Q: The target is the phosphohistidine phosphatase SixA from Myxococcota, and the binder is a 66-residue minibinder.

Target sequence: MRSVKLYVMRHGPAEDNAPTGRDEDRALTPAGRERTRAVARALLAADEAPLTIIASPLVRALQTAEIVAAVTDLEKRVREAKEPGGASGAVEIRREMAPGGDAVGLIRELVQSGRKRAMIVGHEPDLSMLVARLVNRAPEQGMLKSMVVGVKVEPTPADAANGRSASSVSAALRFILDPKSLHWQRD

Starting binder: MTKEEKIINYAVSLYKEPVFTKELPKLMIERLKNTVSKEKLKEKTASNLKSFPPDKREYLKEYLKK

The two are predicted to dock like this:
């Protein structure tokens, strides 16, 4: 098993309501799409574009992930990549990223599969709780909409010896990308 | 316009977004199967095929045949 660059992203700004009356169907606002595009361009320019993008099944998270995929040209970059455990070149939907889902279990799966650069797109407060669990702190004011937190996740010796479900993985904070200022807080 | 028609038009409007992929139509059809007529949603989607991104039209045609 090898380390994974994990990109934890909160969905972009969304409409307050959906015509269906269901929260899961709320779509990004036009401004939310623009903010997400700017964040995605900043990721690409800094060589932080993912090779795997996984979204919650909620419309706003899927739209956010699709914008990142389009701006960073995910399909082309996956086609050109040679790494084992290859991504599909399309956004993947996983219920583990929905509110209350088992995001830690999903991360263990990504580490075991050899996914080199993986983005997960989800929701607050789940993402702040996840980041705190991984690196013992979270962004001071929580995850802003379209914010990306970069984390390096490594297998522990117990995980490398295998088949063991550990409650924690070895992880280090790499950056926080502010979606409004596009400033990077790096470690 | 009926509530059903508003919901169908909303779903179709999401398919027109230039950054949509194949997954959004599948998700919306499954989510809406008990809220709107599946036949009306498919019919409205089919009648709008030329307004969708060209690279997605063939995928949507195949999906609508199911």

How does the binder sit?

A: The structures and binding outcomes here are all computer predictions, not measurements. On the binder's first helix, I7 and Y10 lie against the target loop around P19. The following binder loop sets E17 by target R33, V19 by I67 and T21 by E66. On the second helix, binder L24 meets target L62, and binder R31 pairs with target E24 and D25. Each step alters the parent sequence, meaning the best design so far.

Q: Binder K3, in the first helix, grazes target P19. Is the replacement K3W worth making?

A: Probably not; binding is predicted to fall. No reliable pose emerges, and such a light original contact does little to explain the loss.

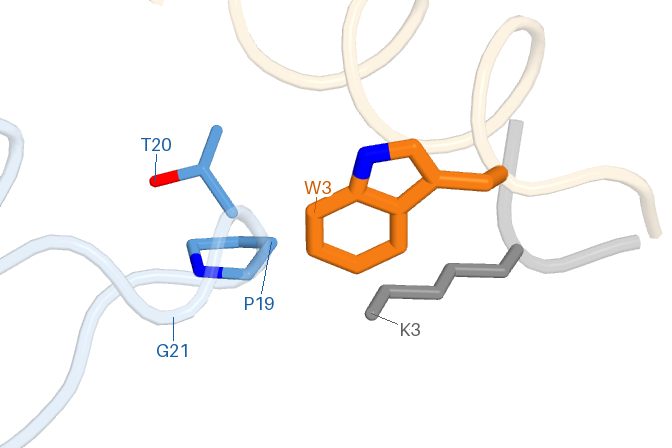
K3W near target P19, T20 and G21, with the old side chain gray, the new one orange and target residues blue. These views use one predicted model apiece and draw its polar contacts as dashes; some don't hold up in repeat predictions, and the text doesn't count them.

Q: Binder L27, in the second helix, brushes target P57 and L62. Would L27H strengthen binding?

A: No, it is predicted to weaken. The binder's placement becomes uncertain, but histidine may be too polar for these hydrophobic neighbours.

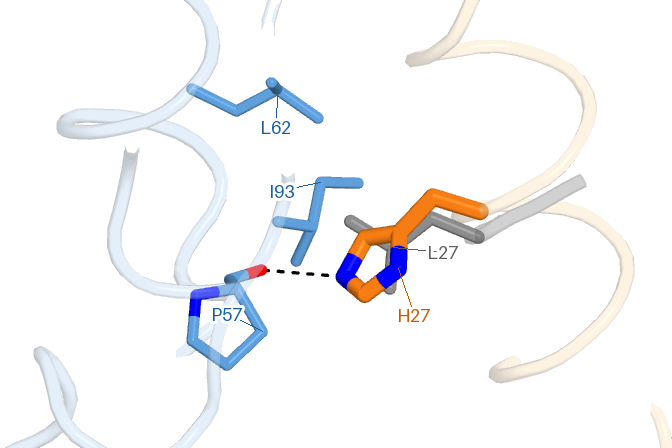
L27H with target P57, L62 and I93.

Q: What is the effect of replacing that same leucine with arginine, L27R?

A: Unfavourable: predicted binding suffers, again without a dependable pose. A charge beside target proline and leucine probably finds nothing to compensate for lost water.

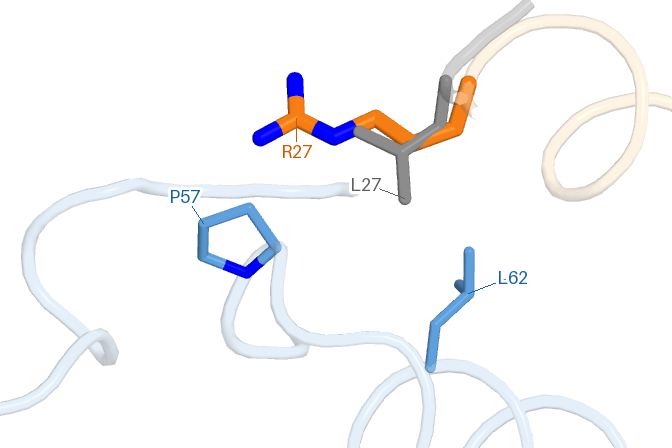
L27R with target P57 and L62.

Q: Binder Y10 rests on target A18 and P19 and hydrogen-bonds to the backbone of D25 and A27. Is Y10R worthwhile?

A: Probably not; a large drop in binding is predicted. The new contacts are unresolved. Arginine can donate hydrogen bonds, but likely cannot reproduce the ring's fit against this loop.

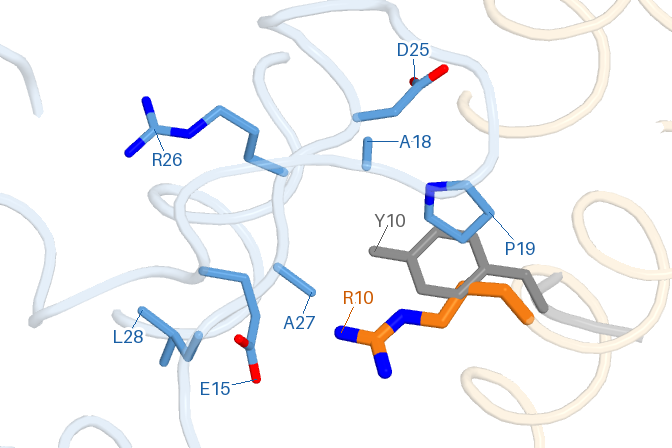
Y10R with target A18, P19, D25 and A27.

Q: Binder I7 leans on target P19 and T20. Would I7G bind more tightly?

A: No, weaker binding is expected, with no clear docking position. Glycine removes the packing side chain and may also loosen the first helix.

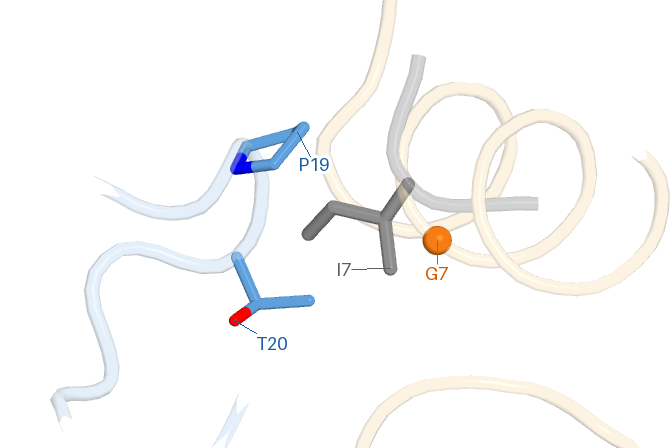
I7G with target P19 and T20.

Q: Binder V19, in the loop, sits against target I67 and A70. How does V19E affect binding?

A: Very favourably: predicted binding improves greatly, and V19E enters the parent sequence. Glutamate keeps both contacts and adds salt bridges to target R33 and R37. Its carbon stem apparently suits the hydrophobic patch while its charge reaches the arginines. Elsewhere, binder E17 gains a salt bridge to target R37, binder T21 a backbone hydrogen bond with target E66, and binder T35 a hydrogen bond to target R22.

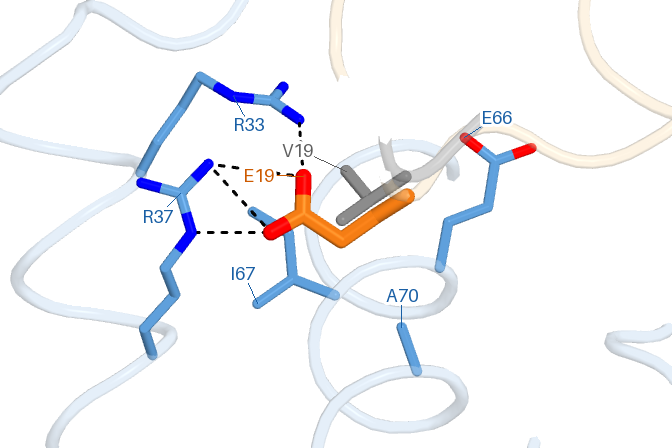
V19E with target R33, R37, I67 and A70.

Q: Binder R31 now forms a salt bridge with target D25, lies against E24, and makes backbone-mediated hydrogen bonds with R22, E24 and P57. Is R31E worth trying?

A: Probably not; binding is predicted to fall sharply. No trustworthy pose results, but glutamate would plausibly be repelled by target E24 and D25.

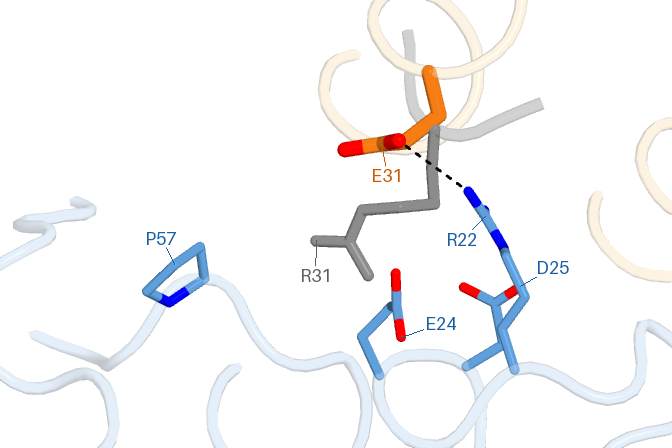
R31E with target R22, E24, D25 and P57.

Q: Binder E19 pairs with target R33 and R37, and binder L24 touches target L62. Would E19Y with L24Y strengthen binding?

A: No, it is predicted to weaken greatly, and the arrangement is unclear. Lost charge pairing or crowding near target L62 could be responsible; this step cannot separate them.

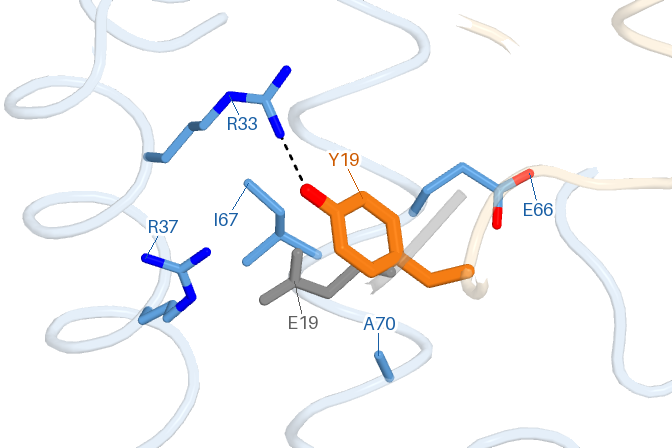
E19Y with target R33, R37, I67 and A70.

Q: Binder Y10 still holds the target loop around P19, while binder L27 now contacts target V59. What do Y10Q and L27V do together?

A: Predicted binding suffers badly, with no settled pose. Glutamine lacks the aromatic ring, and valine is shorter and less suited to a helix than leucine, so either may contribute.

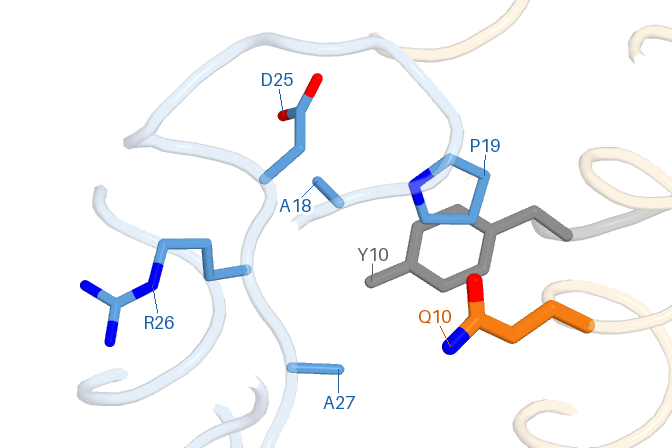
Y10Q with target A18, P19, D25 and A27.

Q: Is it worth trimming that loop-bound tyrosine alone, with Y10A?

A: Probably not; a steep loss of binding is predicted. The binder cannot be placed reliably, but alanine presumably gives up both the ring's packing and the hydroxyl's hydrogen bonds.

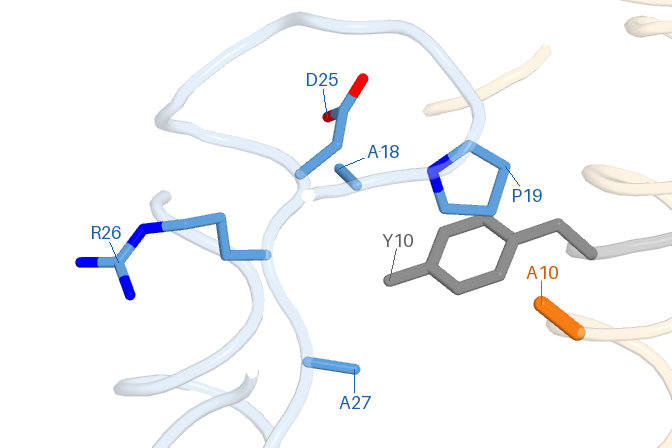
Y10A with target A18, P19, D25 and A27.

Q: Binder E19 touches target I67 and A70 as well as the two arginines. Would E19L make binding stronger?

A: No, it is expected to become far weaker. Leucine still meets I67 and A70, but both salt bridges vanish. This suggests that charge gives glutamate its advantage over leucine and valine alike.

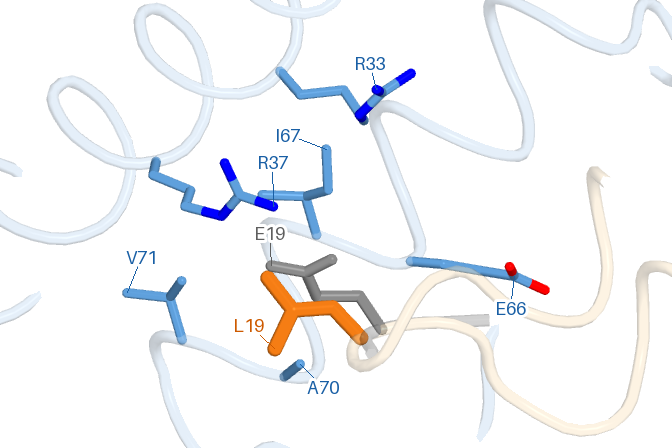
E19L with target R33, R37, I67 and A70.

Q: Back at binder R31, beside target E24 and D25, how would you characterise R31Y?

A: Strongly unfavourable for predicted binding. Its contacts cannot be assigned with confidence. Since neutral tyrosine fares poorly too, the site probably needs arginine's charge and hydrogen bonding, beyond merely avoiding an acid.

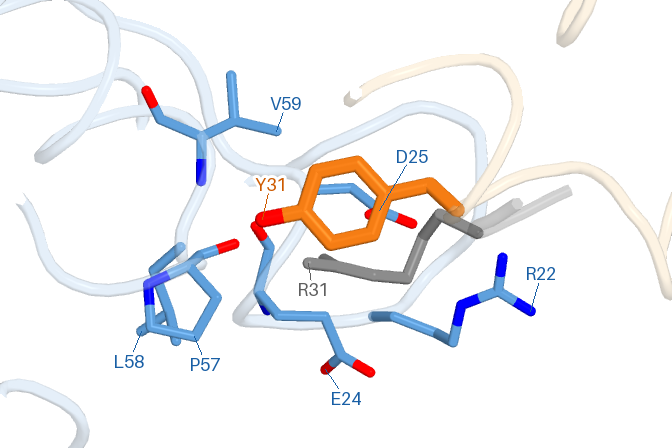
R31Y laid onto the parent's pose, with target R22, E24, D25 and P57.

Q: Binder K6, in the first helix, only skims target P19. Is K6Y worth it?

A: Probably not; binding is predicted to drop markedly, leaving no well-defined pose. The lysine's marginal contact does not explain so large an effect.

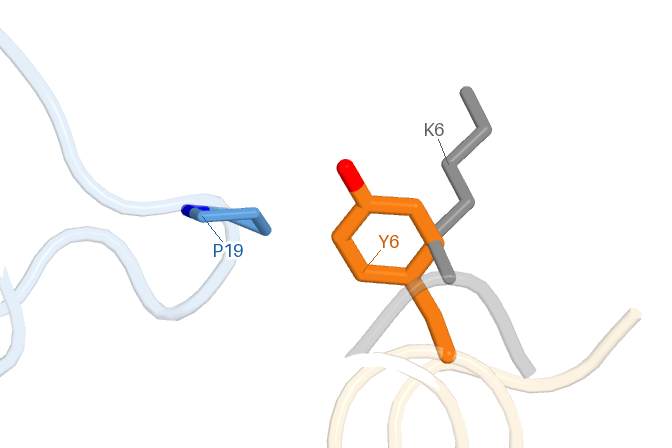
K6Y with target P19.

Q: With binder Y10 on the target's P19 loop and binder L27 against target V59, would Y10R plus L27V tighten binding?

A: No, modelled binding is far weaker and the placement uncertain. Y10R was already damaging alone in the starting design, so it may suffice here; the share of L27V is unknown.

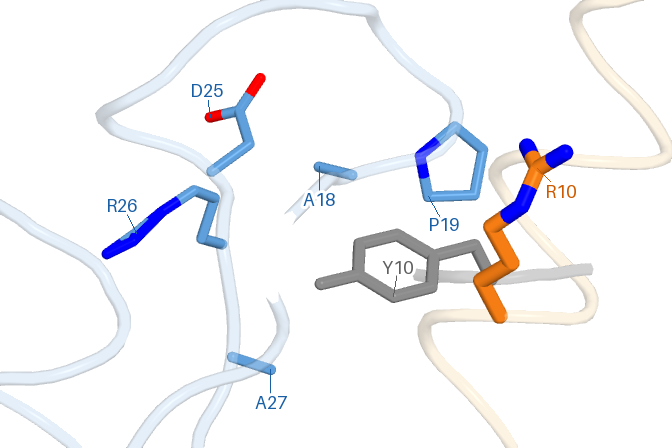
Y10R laid onto the parent's pose, with target A18, P19, D25 and A27.

Q: Binder Y15, in the first helix, has no lasting target contact, and binder F20, in the loop, just reaches target E66. What is the effect of Y15F with F20V?

A: Favourable: predicted binding improves, and both join the parent sequence. F15 still makes no regular contact, and V20 only grazes E66. Binder L24 gains contact with target V59, while binder E17 loses its bridge to target R37. A subtle repositioning is possible, but the contacts offer no clear explanation, and neither replacement can be credited alone.

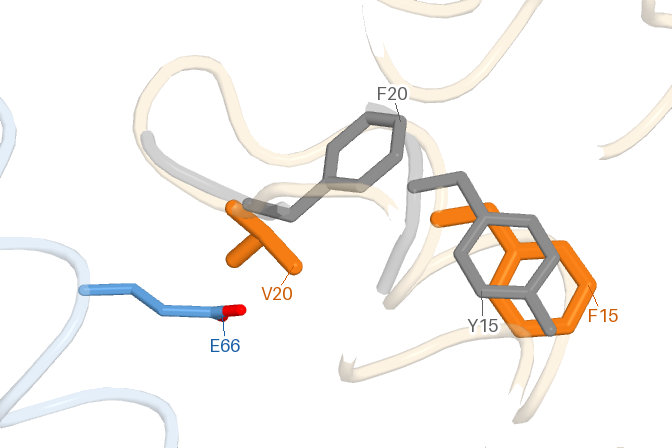
F20V and Y15F with target E66.

Q: Binder K56, in the fourth helix, makes no consistent contact with the target. Is K56A worth making?

A: Probably, yes. A gain in binding is predicted, and the replacement is kept. A56 does not engage the target either, though binder M28 now meets target V59. Alanine may steady its helix, but any such effect is indirect and unproven.

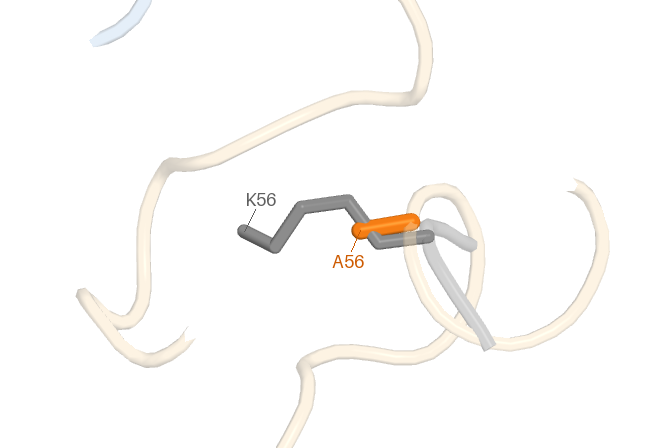
K56A, with no target residue near enough to be drawn.

Q: Which design comes out best overall?

A: The one carrying Y15F, V19E, F20V and K56A, with a confidently modelled interface and far better predicted binding than the start.

Its sequence: MTKEEKIINYAVSLFKEPEVTKELPKLMIERLKNTVSKEKLKEKTASNLKSFPPDAREYLKEYLKK

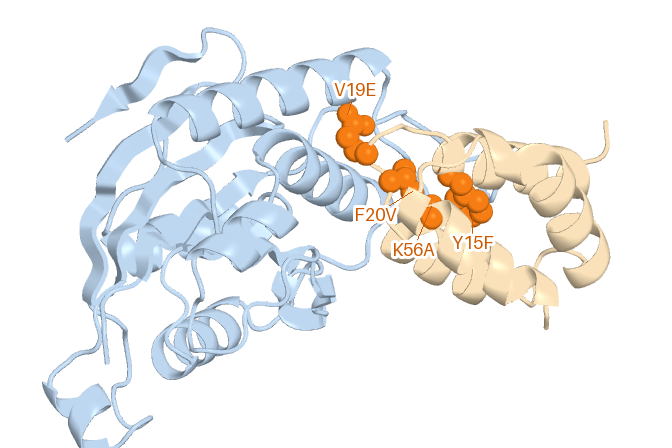
The final complex, with the target pale blue, the binder pale orange and side chains that differ from the start as orange spheres.

Q: What does this target want from a binder?

A: The predictions favour three anchors on the binder. Tyrosine at 10 lays a ring against target A18 and P19 and hydrogen-bonds to the loop backbone. Glutamate at 19 covers target I67 and A70 and, in the final model, pairs with R37, while binder E17 takes target R33. Arginine at 31 complements the target's acidic E24 and D25.

Around these, they favour hydrophobic packing from binder I7 on target P19, and from binder L24, L27 and M28 on target V59 and L62. They argue against removing the ring at 10, losing the charge at 19 or 31, placing histidine or arginine at 27, or introducing glycine at 7, tryptophan at 3 or tyrosine at 6.